Engineer: The target is inorganic pyrophosphatase Ppa from Desulfosarcina: MAVITTLQKADKFEIEKYKPPKDIRSLSKTHVPYSGSPQKHPLEPDQIILIPDPYNPKSPYLEFSKNDITHVEKLANVVNMAGETVTMARIWVKKGSLAIHCTPFQVTSL

The starting nanobody, numbered sequentially, is: QVQLQESGGGLVQAGGSLRLSCAASGSISNIISMGWYRQAPGKEREFVAAIMGGGRIKYADSVKGRFTISRDNAKNTVYLQMNSLKPEDTAVYYCAVTRLTLGLRKYWGQGTQVTVSS

Predicted starting complex, target first:
């Protein structure tokens, strides 16, 4: 039985500085794409969690403000080992936004 | 499967203090938040306080300044120090844990009764 012994602090990082887009084709000049499984934030309704690798439960995840996401592309869904469909998306986040890079609680006693 | 064991509830006079504990066991890897909710008779379960895996702490407005949440990493236990208790704080308090799997899954404890008499 694993016991979580360390609360891991999130590293904050700035998503490249924001500039308003002129159209969709210029989006890459003003936004950074992130791919993964978007999930509702468990505590903050104006935020989302993005899980880059839904098959690795120890993978780092990202937290974004919904207001910083301008465009979302649907990607092919994946099916987990339990047969559940996991939604995948590419989100386009304004450059210059603040996001939180987190990891789940981990056992650190070794 | 996560098992949550709450303790520390009871009867206390208004203005008094209680400290709730919640120990997590079982499949406890990949927990991203631990916290507390409460439910009074005839009301919906409401958020009280939580610690996120990134160190972020959130409180409901109704308990800010009176309640303090903390975590003991070595014991995988979350605590709720409840001070300046009011009759309105009377409720069953539930420990809640959110795990990151192929999505987010929430697990609940059995609840512990807190009764604040006037």

Analyst: All structures and binding changes here are computed predictions, not measurements.

Engineer: What happens with S29L and A50H?

Analyst: Ser29 in CDR1 grazes the target's Phe105, and Ala50 in CDR2 rests against its Leu43. The variant ranks worse and has no reliable placement. Histidine may crowd Leu43, though either edit could be responsible.

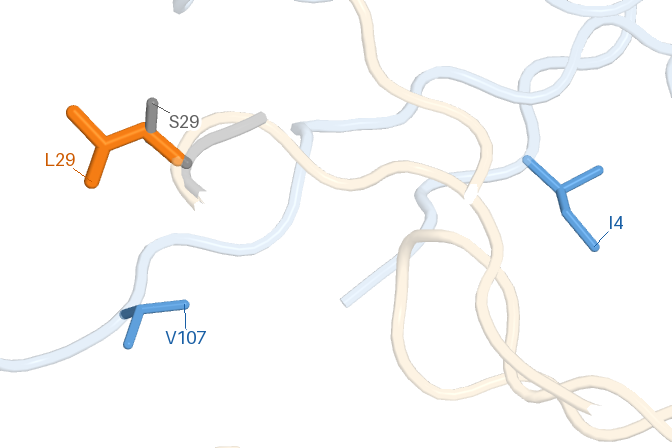
S29L near target Ile4 and Val107, with the old side chain gray, the new one orange and target residues blue. Throughout, dashed lines are the polar contacts of just the one model drawn; the text counts only contacts that most of the models share.

Engineer: And I31R with G53D?

Analyst: Ile31 in CDR1 lies against target Phe105, their backbones hydrogen-bonded, while Gly53 in CDR2 brushes Thr103 and Phe105. This pair underperforms badly in silico, leaving the binding mode uncertain. Charges beside that aromatic ring may be costly.

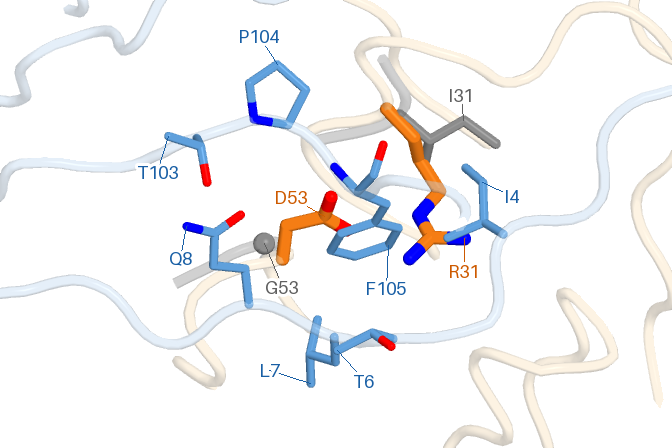
I31R and G53D, overlaid on the earlier pose, near target Thr103, Pro104 and Phe105.

Engineer: What about M52V and L102N?

Analyst: Met52 in CDR2 contacts target Leu43; Leu102 in CDR3 sits among the target's Pro54, Tyr55, Asn80 and Val86. The combination is computed to be unfavorable, with no dependable pose. Both edits remove hydrophobic surface, a plausible cause.

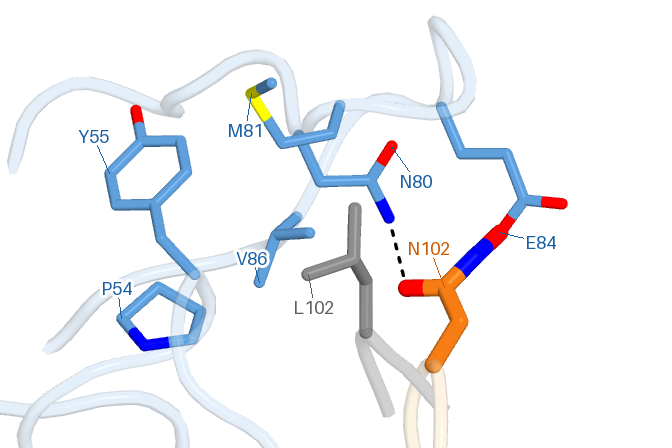
L102N beside target Pro54, Tyr55, Asn80 and Val86.

Engineer: How do G53P and L104F fare?

Analyst: Gly53 skims target Thr103 and Phe105, and Leu104 in CDR3 leans on Gln39. The ranking hardly moves. In a shifted pose, proline presses against Thr103 and Phe105, and phenylalanine reaches target Lys40, Pro42 and Ile49. Losses, including binder Arg105's salt bridge to target Glu84, may offset those gains.

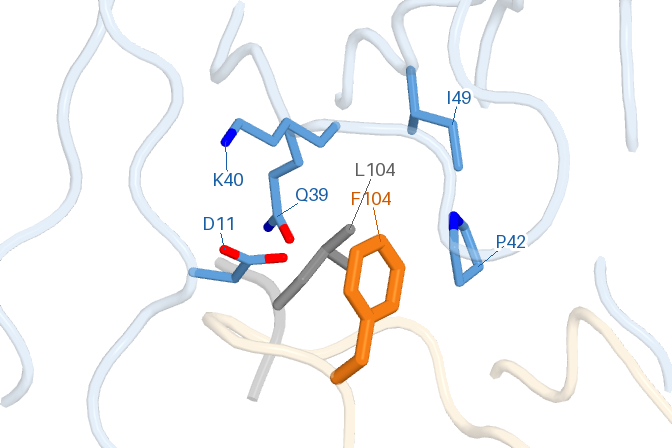
L104F with target Gln39, Lys40, Pro42 and Ile49.

Engineer: Suppose we combine G53S and K106E.

Analyst: Gly53 has only its light touch on target Thr103 and Phe105; Lys106 in CDR3 has no consistent partner. The variant ranks worse and cannot be placed confidently. The contacts don't explain why.

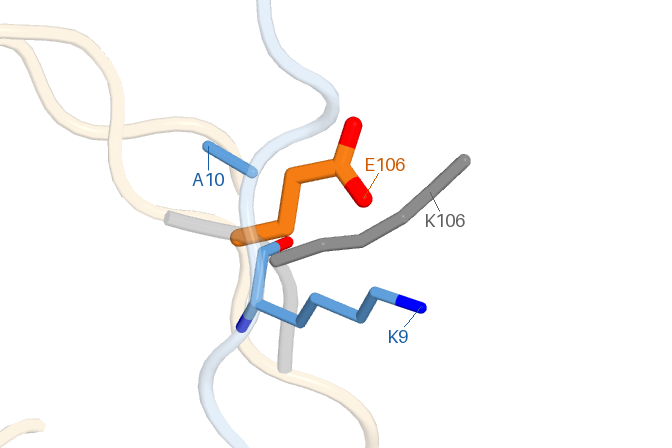
K106E near target Lys9 and Ala10.

Engineer: What does K58Y do alone?

Analyst: Lys58 in CDR2 forms a salt bridge with target Glu44 and hydrogen-bonds to Leu43's backbone. Tyrosine underperforms in silico, and the pose becomes doubtful. Losing the positive charge opposite Glu44 is the likely reason.

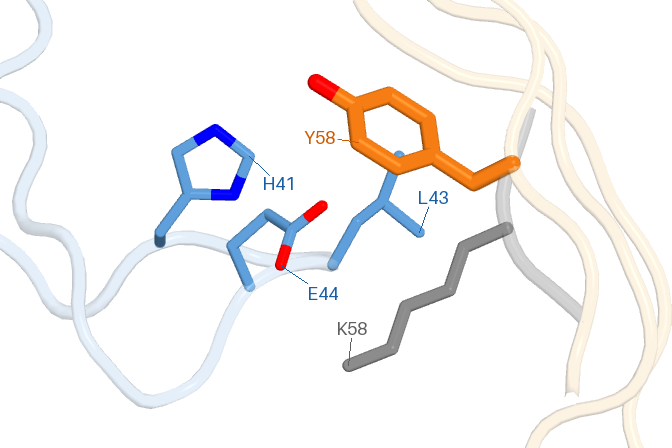
K58Y beside target His41, Leu43 and Glu44.

Engineer: And G54S with T101N?

Analyst: Neither Gly54 in CDR2 nor Thr101 in CDR3 steadily touches the target. Together the edits are computed to be unfavorable, without a trustworthy pose. No direct contact accounts for this; loop shape might.

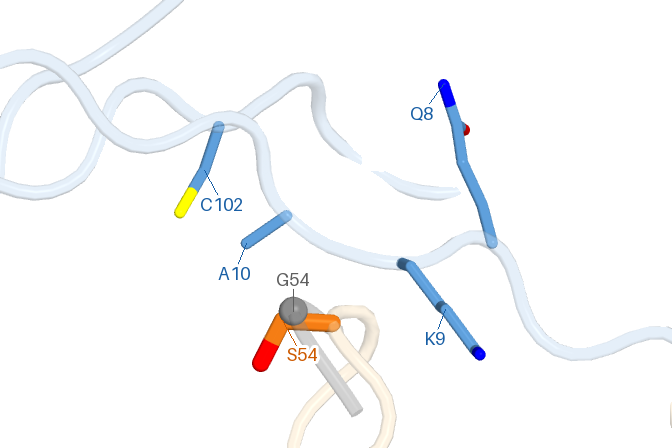
G54S near target Gln8, Lys9, Ala10 and Cys102.

Engineer: What about G26D and G55L?

Analyst: Gly26 in CDR1 and Gly55 in CDR2 also lack steady contacts. This variant ranks about level. Asp26 just reaches target Val107 and Ser109, Leu55 finds no partner, and framework Arg71 leaves target Phe105. Both edited sites seem peripheral.

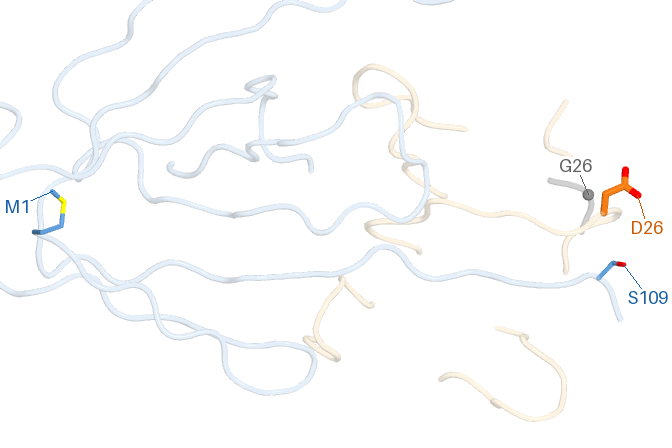
G26D near target Met1 and Ser109.

Engineer: How does R56F compare?

Analyst: Arg56 in CDR2 only brushes target Glu63, yet the variant ranks far worse and loses any convincing placement. Phenylalanine offers that acidic neighbor neither charge nor hydrogen bonds, so arginine may matter more than its faint contact suggests.

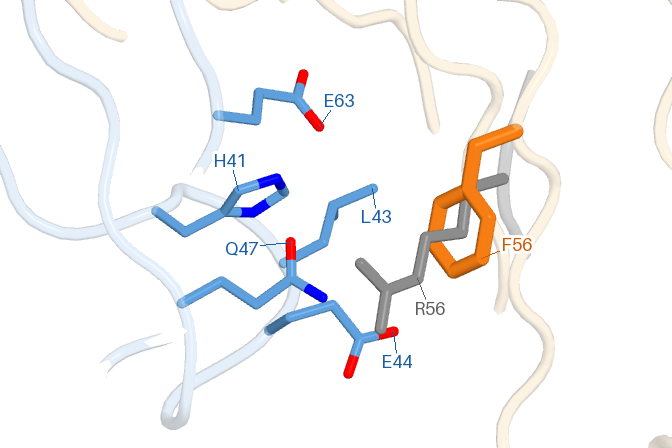
R56F near target Glu44, Gln47 and Glu63.

Engineer: Take G53E with L102V.

Analyst: Gly53 borders target Thr103 and Phe105, while Leu102 occupies the patch around Tyr55 and Val86. The pair is computed to be strongly unfavorable, and no clear pose emerges. Valine may underfill the patch, and both variants with an acid at 53 fall sharply, though neither isolates it.

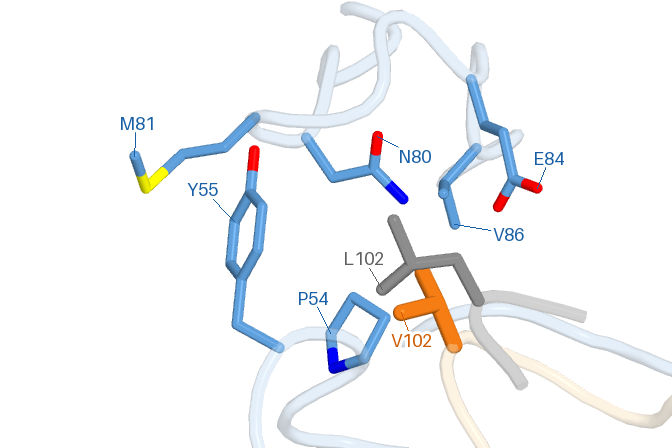
L102V beside target Pro54, Tyr55, Asn80 and Val86.

Engineer: What comes of M34I and A50K?

Analyst: Met34 in CDR1 grazes target Phe105, and Ala50 meets Leu43. The variant underperforms heavily in silico, with an unresolved binding mode. Like histidine, lysine may be too large and polar beside Leu43, but M34I could contribute.

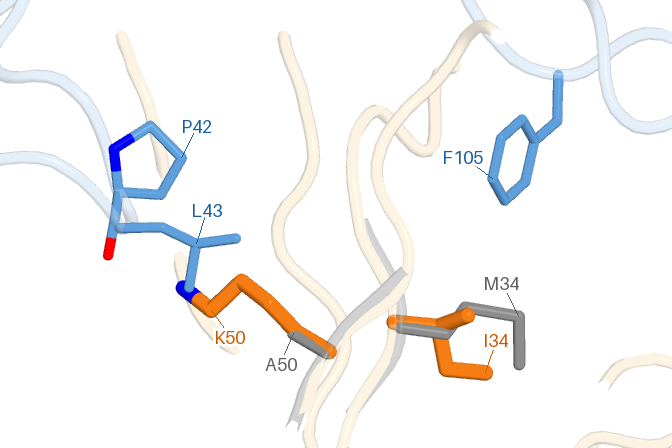
M34I and A50K, overlaid on the earlier pose, with target Pro42, Leu43 and Phe105.

Engineer: And L104D by itself?

Analyst: Leu104 rests on target Gln39. The edit is computed to be roughly neutral. Aspartate makes no steady contact; binder Leu102 loses target Pro54 and Asn80, while Leu100 gains Pro104. Position 104 appears tolerant, and the working design is still the starting sequence.

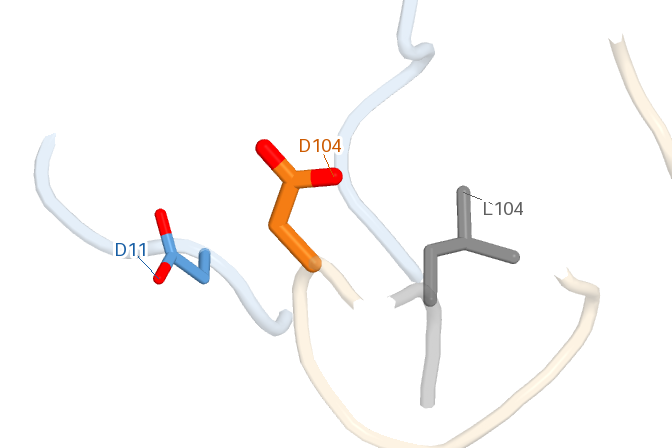
L104D near target Asp11, with the old binder overlaid on the new pose.

Engineer: What about N30G with G53S?

Analyst: Asn30 in CDR1 contacts target Pro57 and shares a backbone hydrogen bond with Phe105; Gly53 skims Thr103 and Phe105. This variant ranks better and becomes the working design.

The pose shifts. Gly30 keeps only faint contacts, but Ser53 hydrogen-bonds to target Tyr61 and Thr103's backbone while nestling against Pro104 and Phe105. Binder Leu102 and Leu104 gain backbone hydrogen bonds to target Pro54 and Gln39, although binder Arg105 loses its salt bridge. Since G53S ranks worse alongside K106E, serine may need the flexibility of Gly30, or K106E may mask its benefit.

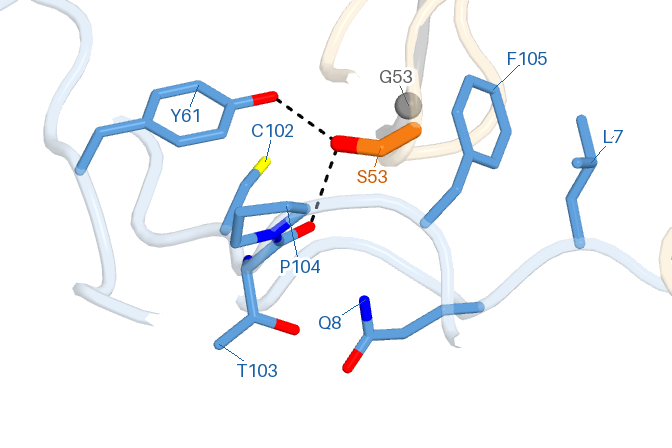
G53S with target Tyr61, Thr103, Pro104 and Phe105.

Engineer: From there, how do I32L and I57V fare?

Analyst: Ile32 in CDR1 sits against target Tyr61 and Pro104; Ile57 in CDR2 has no regular partner. These conservative edits rank far worse, with no credible pose. Isoleucine's branching may fit that surface particularly well, though I57V cannot be excluded.

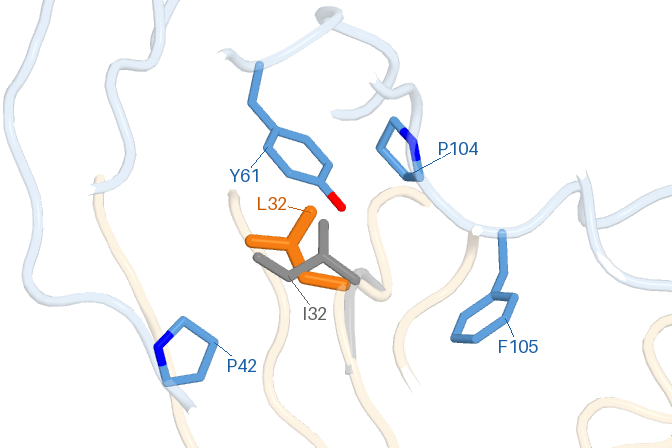
I32L, overlaid on the earlier pose, with target Pro42, Tyr61, Pro104 and Phe105.

Engineer: And L100I with L102F?

Analyst: Leu100 in CDR3 touches target Ile51. Leu102 lies against Tyr55, Asn80 and Val86, with a backbone hydrogen bond to Pro54. The pair outperforms the working design in silico and is carried forward.

Ile100 adds target Pro57 and Tyr61, while Phe102 spreads further, onto Val78, Val79, Glu84 and Thr85. Binder Arg105 regains its salt bridge to Glu84. A broad ring probably fills this patch better, consistent with the asparagine and valine variants, but the credit is shared.

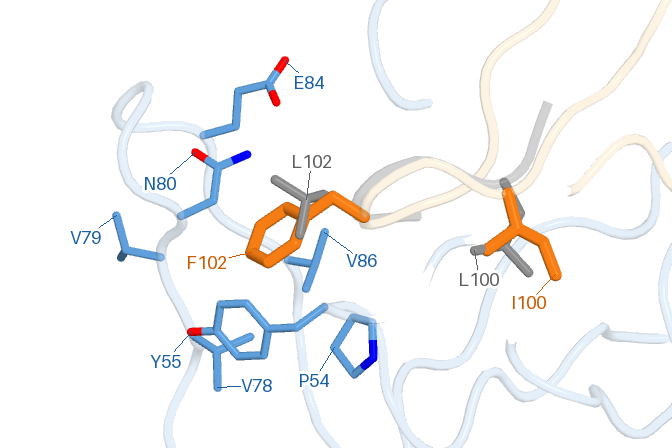
L102F and L100I, with target Pro54, Tyr55, Val78, Asn80 and Val86.

Engineer: What happens with S53I and R56Y?

Analyst: Ser53 hydrogen-bonds to target Tyr61 and Thr103, and Arg56 now has a salt bridge with Glu63 and a hydrogen bond to Gln47. The variant is computed to be unfavorable and is set aside.

Ile53 retains only target Pro104, while Tyr56 moves to Leu43 and hydrogen-bonds to Glu44. The pose shifts, and binder Ile31 loses its hold on target Phe105. The new contacts apparently cannot replace the original polar network.

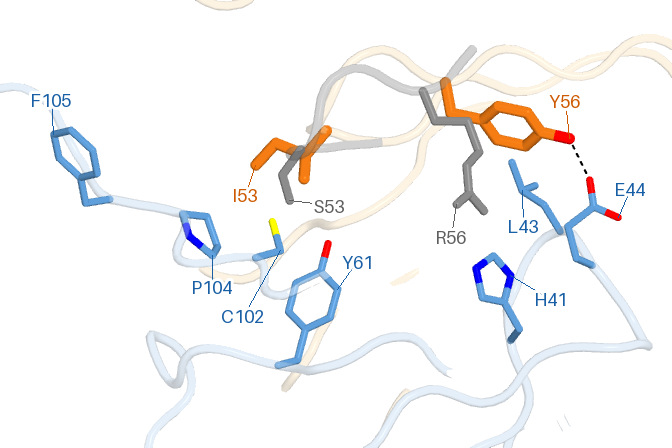
S53I and R56Y near target Leu43, Glu44, Tyr61 and Pro104.

Engineer: How about I100N?

Analyst: Ile100 contacts target Ile51, Pro57 and Tyr61. Asparagine ranks better, so it enters the working design. It keeps Ile51 and hydrogen-bonds to the backbone of target Asn56, while binder Ile32 and Lys58 regain packing with target Pro42 and Glu44. Satisfying a backbone group seems worth more here than extra hydrophobic contact.

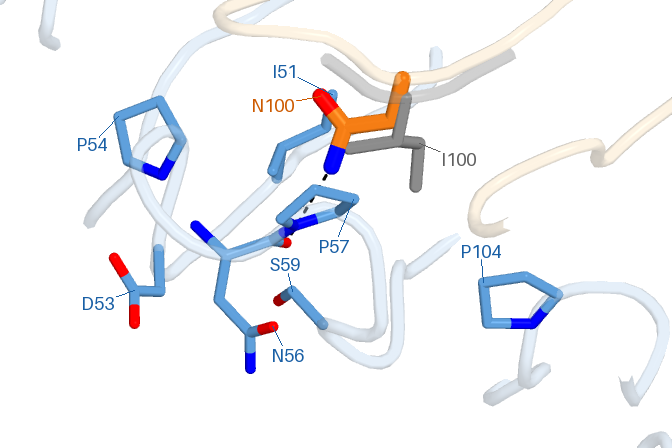
I100N with target Ile51, Asn56 and Pro57.

Engineer: Which design is best overall?

Analyst: The one carrying N30G, G53S, L100N and L102F, which ranks far better than the start and has a confidently predicted interface: QVQLQESGGGLVQAGGSLRLSCAASGSISGIISMGWYRQAPGKEREFVAAIMSGGRIKYADSVKGRFTISRDNAKNTVYLQMNSLKPEDTAVYYCAVTRNTFGLRKYWGQGTQVTVSS

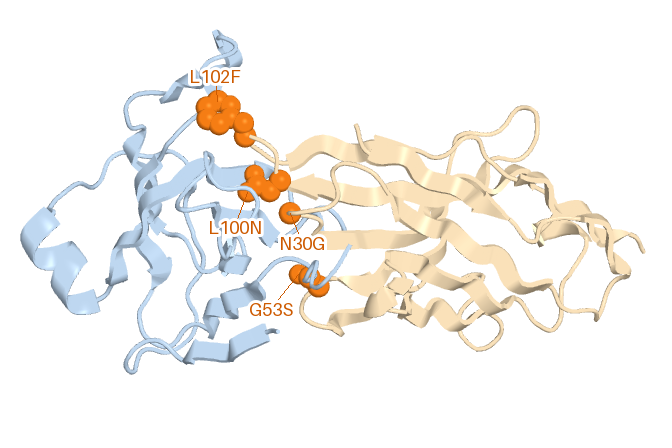
The final complex, with the target pale blue, the binder pale orange and side chains that differ from the start as orange spheres.

Engineer: So what does this target want from a binder?

Analyst: The predictions favor hydrophobic contact supported by well-placed polar groups. Binder Ile31 and Ile32 cover target Phe105, Pro104 and Tyr61, while Phe47, Ala50 and Met52 surround target Leu43. A large aromatic at binder position 102 suits the patch around target Tyr55 and Val86.

Small hydrogen-bonding side chains are favored at binder positions 53 and 100: serine, with glycine at 30, and asparagine, respectively. Positive charges at 56 and 58 pair with target Glu63 and Glu44, and binder Arg105 meets Glu84. Position 104 is more forgiving.

The clearest thing to avoid is replacing Arg56 or Lys58 with an aromatic. Paired edits argue more tentatively against acids at 53, charge at 31, bulky polar residues at 50, leucine at 32, and smaller side chains at 52 or 102.